# Side-chain replacements in a minibinder for a ZSWIM4-8 domain protein

The target was a ZSWIM4-8 C-terminal domain-containing protein from Bilateria.

Target sequence: MVRWLVTCATEVGLDALISIMHNWDQLFTPVEATSSVATTIMSHATIIKLKLCFRQQEELASCARTLALHCARKDPANCALNALTLCEGDHAAFEMAYQIVLDGAASHVMTSHQLFVIARFMDHRRHLPRAYKLATLAMKNVHLAYNQECSMTAPGMAASPSVDHHHHHHHHHKRRGVAKPLAIDRPPLRALLDAAIAAYISTTHSRLTHISPRHYGDFIEFLAKARETFMLAMDGTQQFAQLLENMKVAYKGKKKLMCLVKERFG

Starting binder sequence: MSLEELKREYKRLKRKMFKKFFKFADIIDKLQDKIKKSPKNSKKYRKEMKKVVKDFKKDMRKFEKQADKIEEKMKKA

In silico complex, binder last:
């Protein structure tokens, strides 16, 4: 539906593209609007195909920023990163998108994983103070993954199609004058990530001490959210596997629960 | 039917689809204006908007199916 409607609009021109973005809330979810509609419309291929001049490109960009901010206010957990990206060319709009992230963190609608991902984004853009602030908030929000009411279902954590390219084929150790992007594997962000991982491990053991069968499903979802945060570390796969192994040994008597753990995570 | 005729039919389908989109957008704009001017009748107009959206989505799926048929014919030509 989204691709087809955008394809039809490119046959008509600029006014059609603006009209799609203006009417997004009647037709699309916030996630669809920011991750599919706006990004497709703002692509170089669309701009080239329609031969848009600078003024026309700015008109589209302004509509995309308005759409992005409205979507991020409705669903900050799933739209905030795309909203920051779409607003990056306008300082005022970018500050508004950042404030939406801070408000989302304060109201506990964003997970530690989502906040660490945005912290990495900010560091990559050379906004280290913001990156550190978001990583600090992410660490403080670790316990929210434990909440059985799972505030407003953050269903889009896996729906961000940030394609991990085939990493592997290039090591550019020779780039001078280019600031190295903050990776989650170096200070100050790594220390906060380690604290969050340690809190997940501690909380896992605390939950298992008094867990009843009615809470097994919630515990599995807690582990699933913890795993996403572990994977932000270079050694996250090994650390999570070690947690599972330690848990299977220490809580061997909870056979049904360990079966569920093995079923979900291997 | 020739490949050129199929391409023309496909282009006409795209334009027909977007004519319906502009009508849809105009109707939504007018209903939003009525809600602004008459908050007391807000529930009535919101119900009408939902029907308009539903009907448009149905039309859009119909056009998408027609487009898929044309695309399939173009691949065989």
């Amino acid at each position: 539906m989204v691709r087809w409607l955008v394809t039809c609009a490119t046959e008509v021109g600029l006014d059609a593209l603006i009209s799609i973005m203006h009417n997004w809330d009647q037709l699309f979810t916030p996630v669809e609007a920011t991750s599919s509609v706006a990004t497709t419309i703002m692509s170089h291929a669309t701009i080239i195909k329609l031969k848009l001049c600078f003024r026309q490109q700015e008109e589209l960009a302004s509509c995309a920023r308005t759409l992005a901010l409205h979507c991020a206010r409705k669903d900050p957990a799933n739209c905030a990163l795309n909203a920051l990206t779409l607003c990056e060319g306008d300082h005022a709009a970018f500050e508004m998108a950042y404030q939406i992230v801070l408000d989302g963190a304060a109201s506990h609608v964003m997970t530690s994983h989502q906040l660490f991902v945005i912290a990495r984004f900010m560091d990559h853009r050379r906004h280290l103070p913001r990156a550190y602030k978001l990583a600090t908030l992410a660490m403080k929000n670790v316990h929210l993954a434990y909440n059985q009411e799972c505030s407003m279902t953050a269903p889009g954590m896996a729906a961000s199609p940030s394609v991990d390219h085939h990493h592997h084929h290039h090591h550019h150790h020779k780039r001078r004058g280019v600031a190295k992007p903050l990776a989650i594997d170096r200070p100050p962000l790594r220390a906060l990530l380690d604290a969050a991982i340690a809190a997940y491990i501690s909380t896992t053991h605390s939950r298992l001490t008094h867990i009843s069968p009615r809470h097994y499903g919630d515990f599995i979802e807690f582990l699933a959210k913890a795993r996403e945060t572990f994977m932000l570390a270079m050694d996250g796969t090994q650390q999570f596997a070690q947690l599972l192994e330690n848990m299977k040994v220490a809580y061997k008597g909870k056979k049904k629960l360990m079966c569920l753990v093995k079923e979900r995570f291997g | 039917m020739s490949l050129e005729e199929l391409k023309r039919e496909y282009k006409r389908l795209k334009r027909k689809m977007f004519k319906k989109f502009f009508k849809f957008a105009d109707i939504i704009d007018k209903l939003q204006d009525k809600i602004k001017k008459s908050p007391k009748n807000s529930k009535k107009y919101r119900k009408e908007m939902k029907k308009v959206v539903k009907d448009f989505k149905k039309d859009m799926r119909k056009f998408e199916k027609q487009a898929d048929k044309i695309e399939e014919k173009m691949k065989k030509a």

However plausible they seem, all structures and binding effects here were computed, not measured.

## 1. F18I

Phe18, in the binder's first helix, lay against target Leu5, Cys8, Ala9, Val12, Ala16 and Ile20. Isoleucine was examined there, and the prediction was enhanced binding.

Ile18 touched only target Cys8, Ala9 and Val12, so a compact, branched side chain may have fitted this nonpolar surface more comfortably than a ring. This mutant became the parent, the design on which further replacements were made.

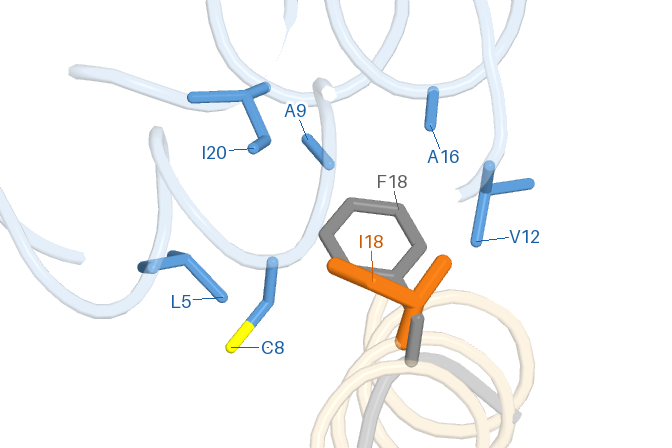
F18I, with the old side chain gray, the new one orange, and target Leu5, Cys8, Ala9, Val12, Ala16 and Ile20 blue. Here and below, any dashes link polar atoms that lie close in one sampled model; only those that persist from model to model count as bonds in the text.

## 2. V52A

Val52, in the binder's second helix, had no lasting contact with the target. Next to the parent, the V52A mutant was predicted to bind about equally well.

Ala52 also stayed clear of the target, which probably explained the indifference. The parent kept valine.

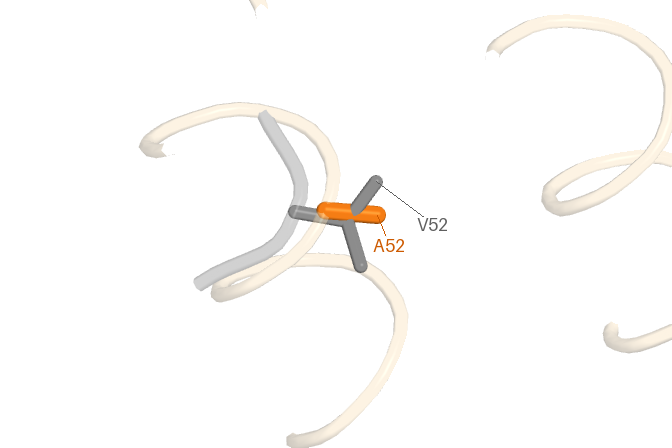
V52A, with no target residue near enough to draw.

## 3. M17R

The binder's Met17, in the first helix, rested on target Cys8. Following M17R, the target was expected to be bound less well than by the parent.

Arg17 still reached Cys8, while binder Lys14 lost target Trp4. A charged group was probably a poor substitute for methionine beside the largely nonpolar cysteine. Met17 stayed.

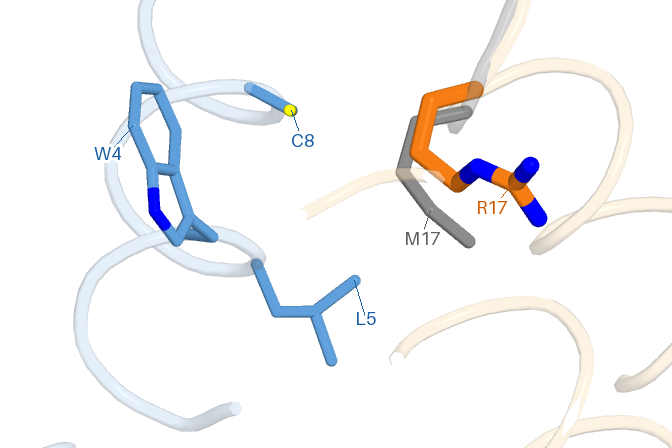
M17R beside target Trp4, Leu5 and Cys8.

## 4. K14L

The binder's Lys14, in the first helix, ran along target Trp4, Thr7, Cys8 and Glu11, forming a salt bridge with Glu11 while lying near the target's positive Lys49. K14L was computed to be roughly affinity-neutral.

Leu14 kept the packing against Trp4, Thr7 and Cys8. Losing the salt bridge may have been offset by relief from Lys49 repulsion, or the bridge may have contributed little. The parent was unchanged.

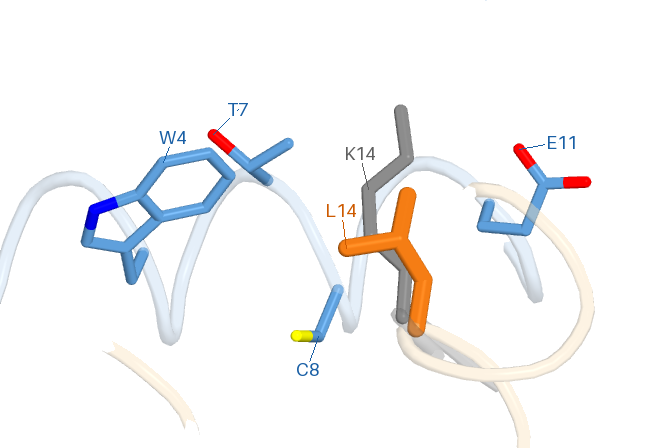
K14L beside target Trp4, Thr7, Cys8 and Glu11.

## 5. K14R+A67V

This mutant changed binder Lys14 together with second-helix Ala67, both of which touched target Trp4. For the pair, the prediction was greatly reduced binding.

Arg14 kept the salt bridge to target Glu11 but left Trp4, which binder Val67 and Phe63 now touched. Either larger side chain could have disturbed the fit around the tryptophan, so neither could be blamed alone. Both were dropped.

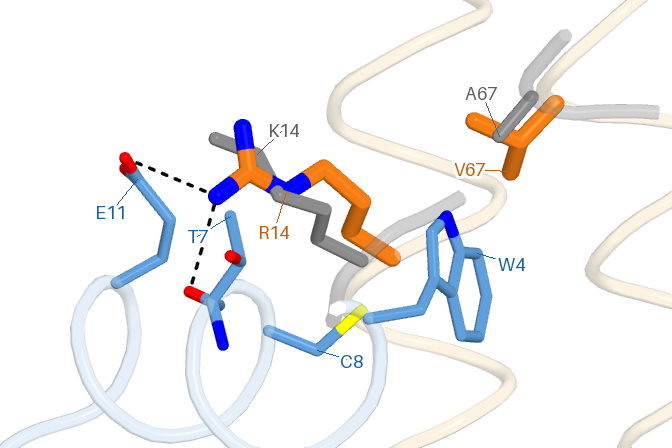
K14R+A67V with target Trp4, Thr7, Cys8 and Glu11.

## 6. K14Y

Tyrosine next replaced binder Lys14, on the target stretch from Trp4 to Glu11. Compared with the parent, this mutant was modelled to bind far worse.

Tyr14 packed against the same residues without a salt bridge, and binder Tyr10 lost target Trp4. Because leucine had given up the bridge at no apparent cost, the ring's bulk seemed the likelier cause. Lysine remained.

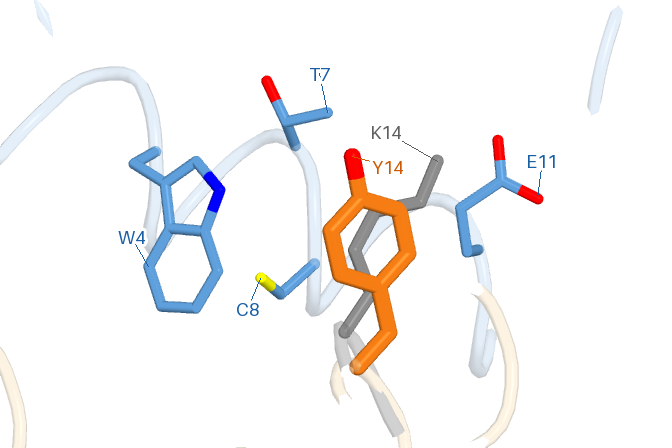
K14Y against target Trp4, Thr7, Cys8 and Glu11.

## 7. F21A+F56W

The binder's first-helix Phe21 contacted target Leu5, Ser19, Ile20 and Leu27, and its second-helix Phe56 also met Leu27. After F21A+F56W, the target was expected to be held far more weakly than by the parent.

The mutant could not be placed reliably on the target, leaving its contacts unknown. Alanine may have left a hollow, or tryptophan may have crowded its neighbours. Neither was kept.

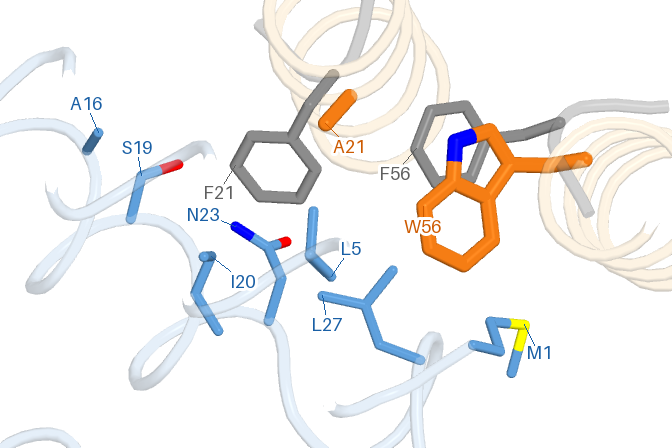
F21A+F56W with target Met1, Leu5, Ala16, Ser19, Ile20, Asn23 and Leu27.

## 8. F22Y

Phe22, in the binder's first helix, leaned on target Ala16 and Ser19. F22Y was classed as affinity-enhancing in the prediction.

Tyr22 stayed against Ala16 and hydrogen-bonded to its backbone, while binder Lys57 gained a hydrogen bond to the backbone of target Leu27. The hydroxyl probably helped by adding a polar anchor to an already packed ring. This mutant became the parent, carrying F18I+F22Y.

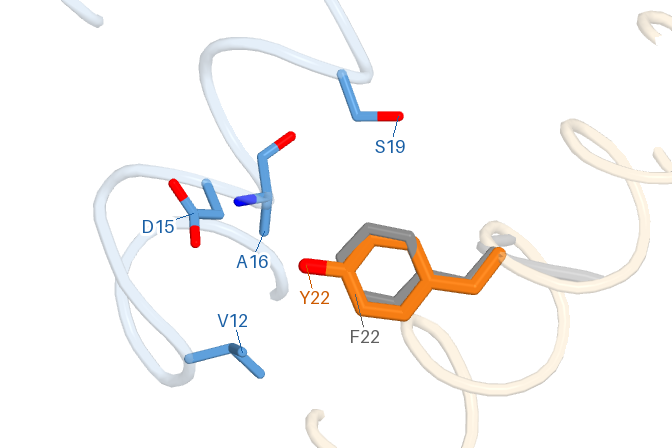
F22Y near target Val12, Asp15, Ala16 and Ser19.

## 9. I18W

Binder Ile18 sat on target Cys8, Ala9 and Val12. When tryptophan was tried, the predicted result was sharply reduced binding.

Trp18 spread to target Leu5, Ala16 and Ile20 but left Cys8, and binder Lys11 lost its salt bridge to target Glu11. As with the original phenylalanine, wider contact accompanied a poorer prediction, suggesting that large rings crowded this site. Ile18 was retained.

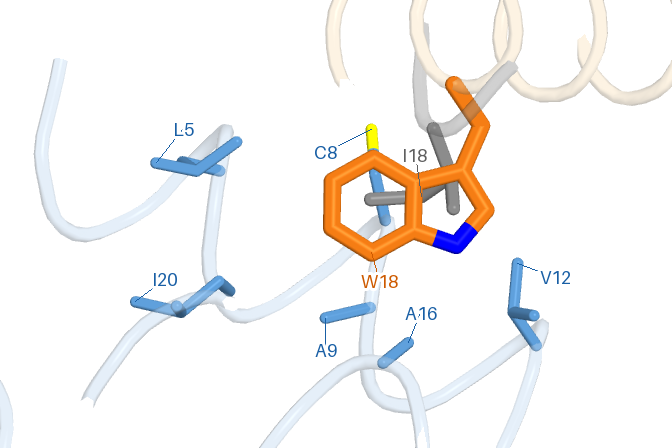
I18W among target Leu5, Cys8, Ala9, Val12, Ala16 and Ile20.

## 10. F21S

In this parent, binder Phe21 touched target Leu5, Ser19, Ile20, Asn23 and Leu27. Set beside the parent, the F21S mutant was predicted to bind much more poorly.

No dependable bound arrangement emerged. Together with the earlier alanine-containing mutant, this single replacement suggested that the interface needed a large side chain here. Serine was rejected.

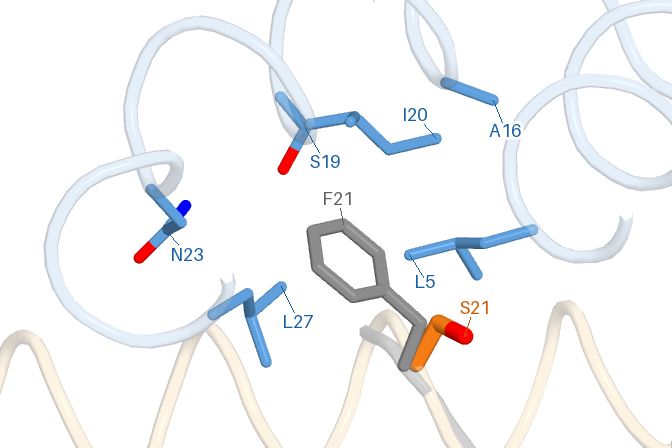
F21S laid onto the parent's pose, with target Leu5, Ala16, Ser19, Ile20, Asn23 and Leu27.

## 11. F56E

The binder's Phe56 covered target Leu27. Following F56E, the target was expected to be bound more weakly than by the parent.

Glu56 only grazed Leu27, and binder Lys57 lost its hydrogen bond to that residue's backbone. A carboxylate presumably could not replace the ring's hydrophobic contact with leucine. Phe56 stayed.

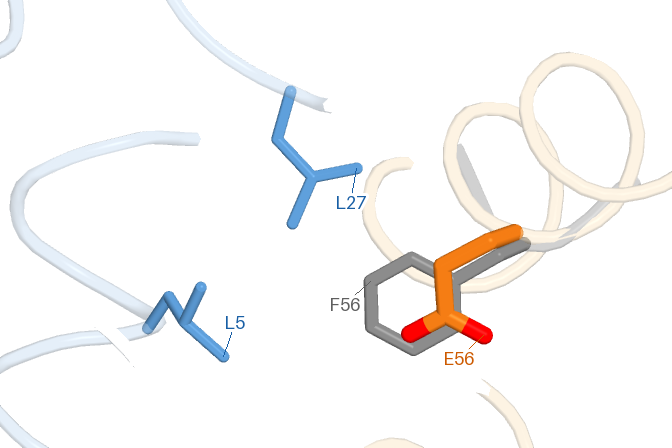
F56E near target Leu5 and Leu27.

## 12. F21Y+V53L

These replacements changed binder Phe21, whose partners included target Leu5, Ser19 and Asn23, and second-helix Val53, which touched target Gln26. The pair was computed to be affinity-enhancing.

Tyr21 hydrogen-bonded to the target's Ser19 and Asn23 side chains and to the backbone of Ser19 and Ile20. It left Leu5 but still packed against Ser19, Ile20 and Leu27. Binder Leu53 merely brushed target Gln26 and Leu27, while binder Lys11 lost its salt bridge and Lys57 its hydrogen bond. Tyrosine's new bonds offered a plausible explanation, but neither replacement was tested alone. Both passed into the new parent.

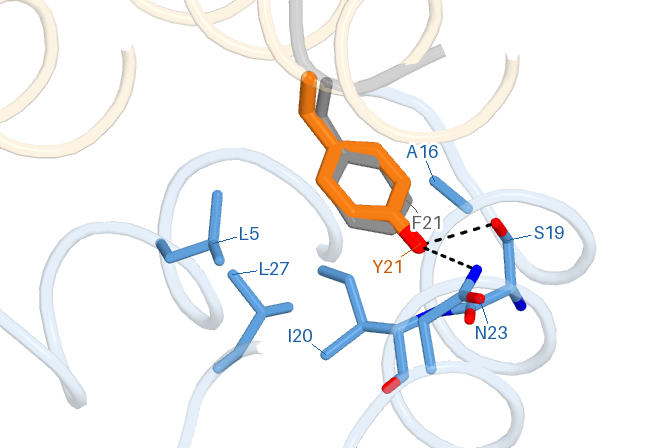
F21Y among target Leu5, Ala16, Ser19, Ile20, Asn23 and Leu27.

## 13. E64D

Glu64, in the binder's second helix, hydrogen-bonded to the backbone of target Met1, a loop residue, and lay against Trp4. With aspartate in its place, the prediction was a large drop in binding.

Asp64 scarcely reached either residue. It had the same charge but was one methylene shorter, so reach was probably what mattered. The parent kept glutamate.

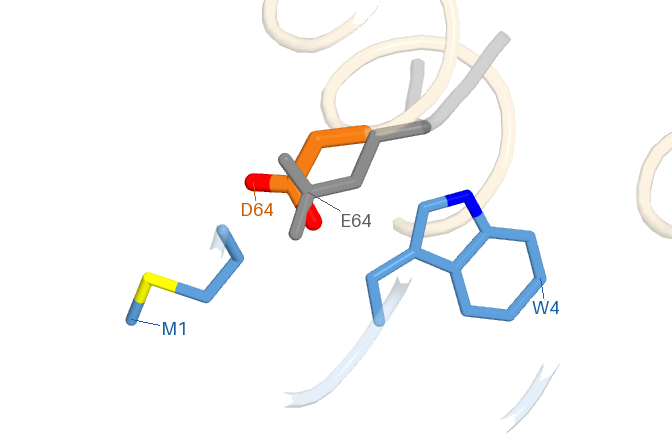
E64D beside target Met1 and Trp4.

## 14. M60L

The binder's second-helix Met60 nestled against target Met1 and Leu5. Relative to the parent, the M60L mutant was modelled to bind about as well.

Leu60 kept those partners and added target Trp4, while binder Phe56 gained target Leu5. Either hydrophobic side chain apparently filled the space adequately, and the replacement was not adopted.

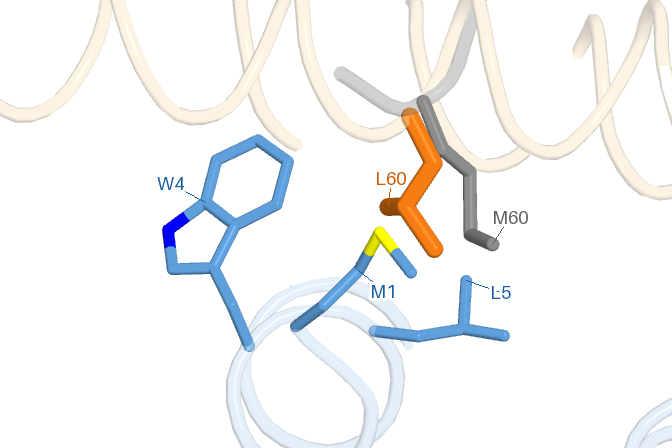
M60L with target Met1, Trp4 and Leu5.

## The resulting design and the target's preferences

The best design carried F18I+F21Y+F22Y+V53L. Its interface was modelled with confidence, and it was predicted to bind far better than the starting binder.

Final binder sequence: MSLEELKREYKRLKRKMIKKYYKFADIIDKLQDKIKKSPKNSKKYRKEMKKVLKDFKKDMRKFEKQADKIEEKMKKA

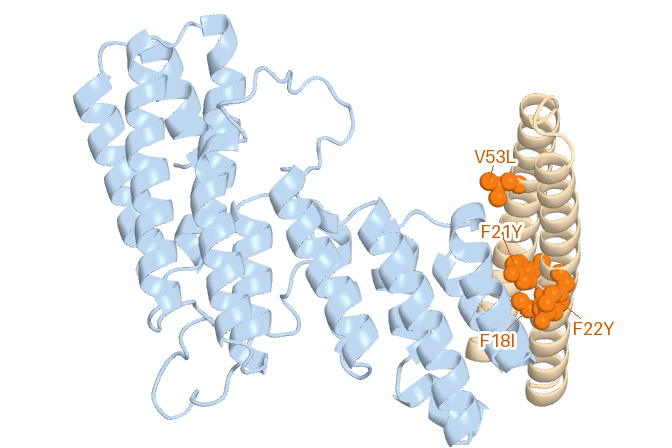
The final complex, with the target pale blue, the binder pale orange, and side chains that differ from the start as orange spheres.

The predictions favored a closely fitted hydrophobic face with well-placed hydrogen bonds. Along the target's helical stretch from Trp4 to Val12, they preferred lysine or leucine at binder position 14, methionine over arginine at 17, and compact isoleucine at 18. Toward target Ala16 through Leu27 they favored rings: tyrosine at binder position 22, phenylalanine at 56, and an aromatic residue at 21, where tyrosine did best in combination with Leu53. Near target Met1 and Trp4, they favored glutamate's reach at binder position 64 and accepted methionine or leucine at 60.

The binder changes they disfavored were bulky rings at 14 or 18, a small residue at 21, a shorter acid at 64, and the charged side chains tried at 17 and 56.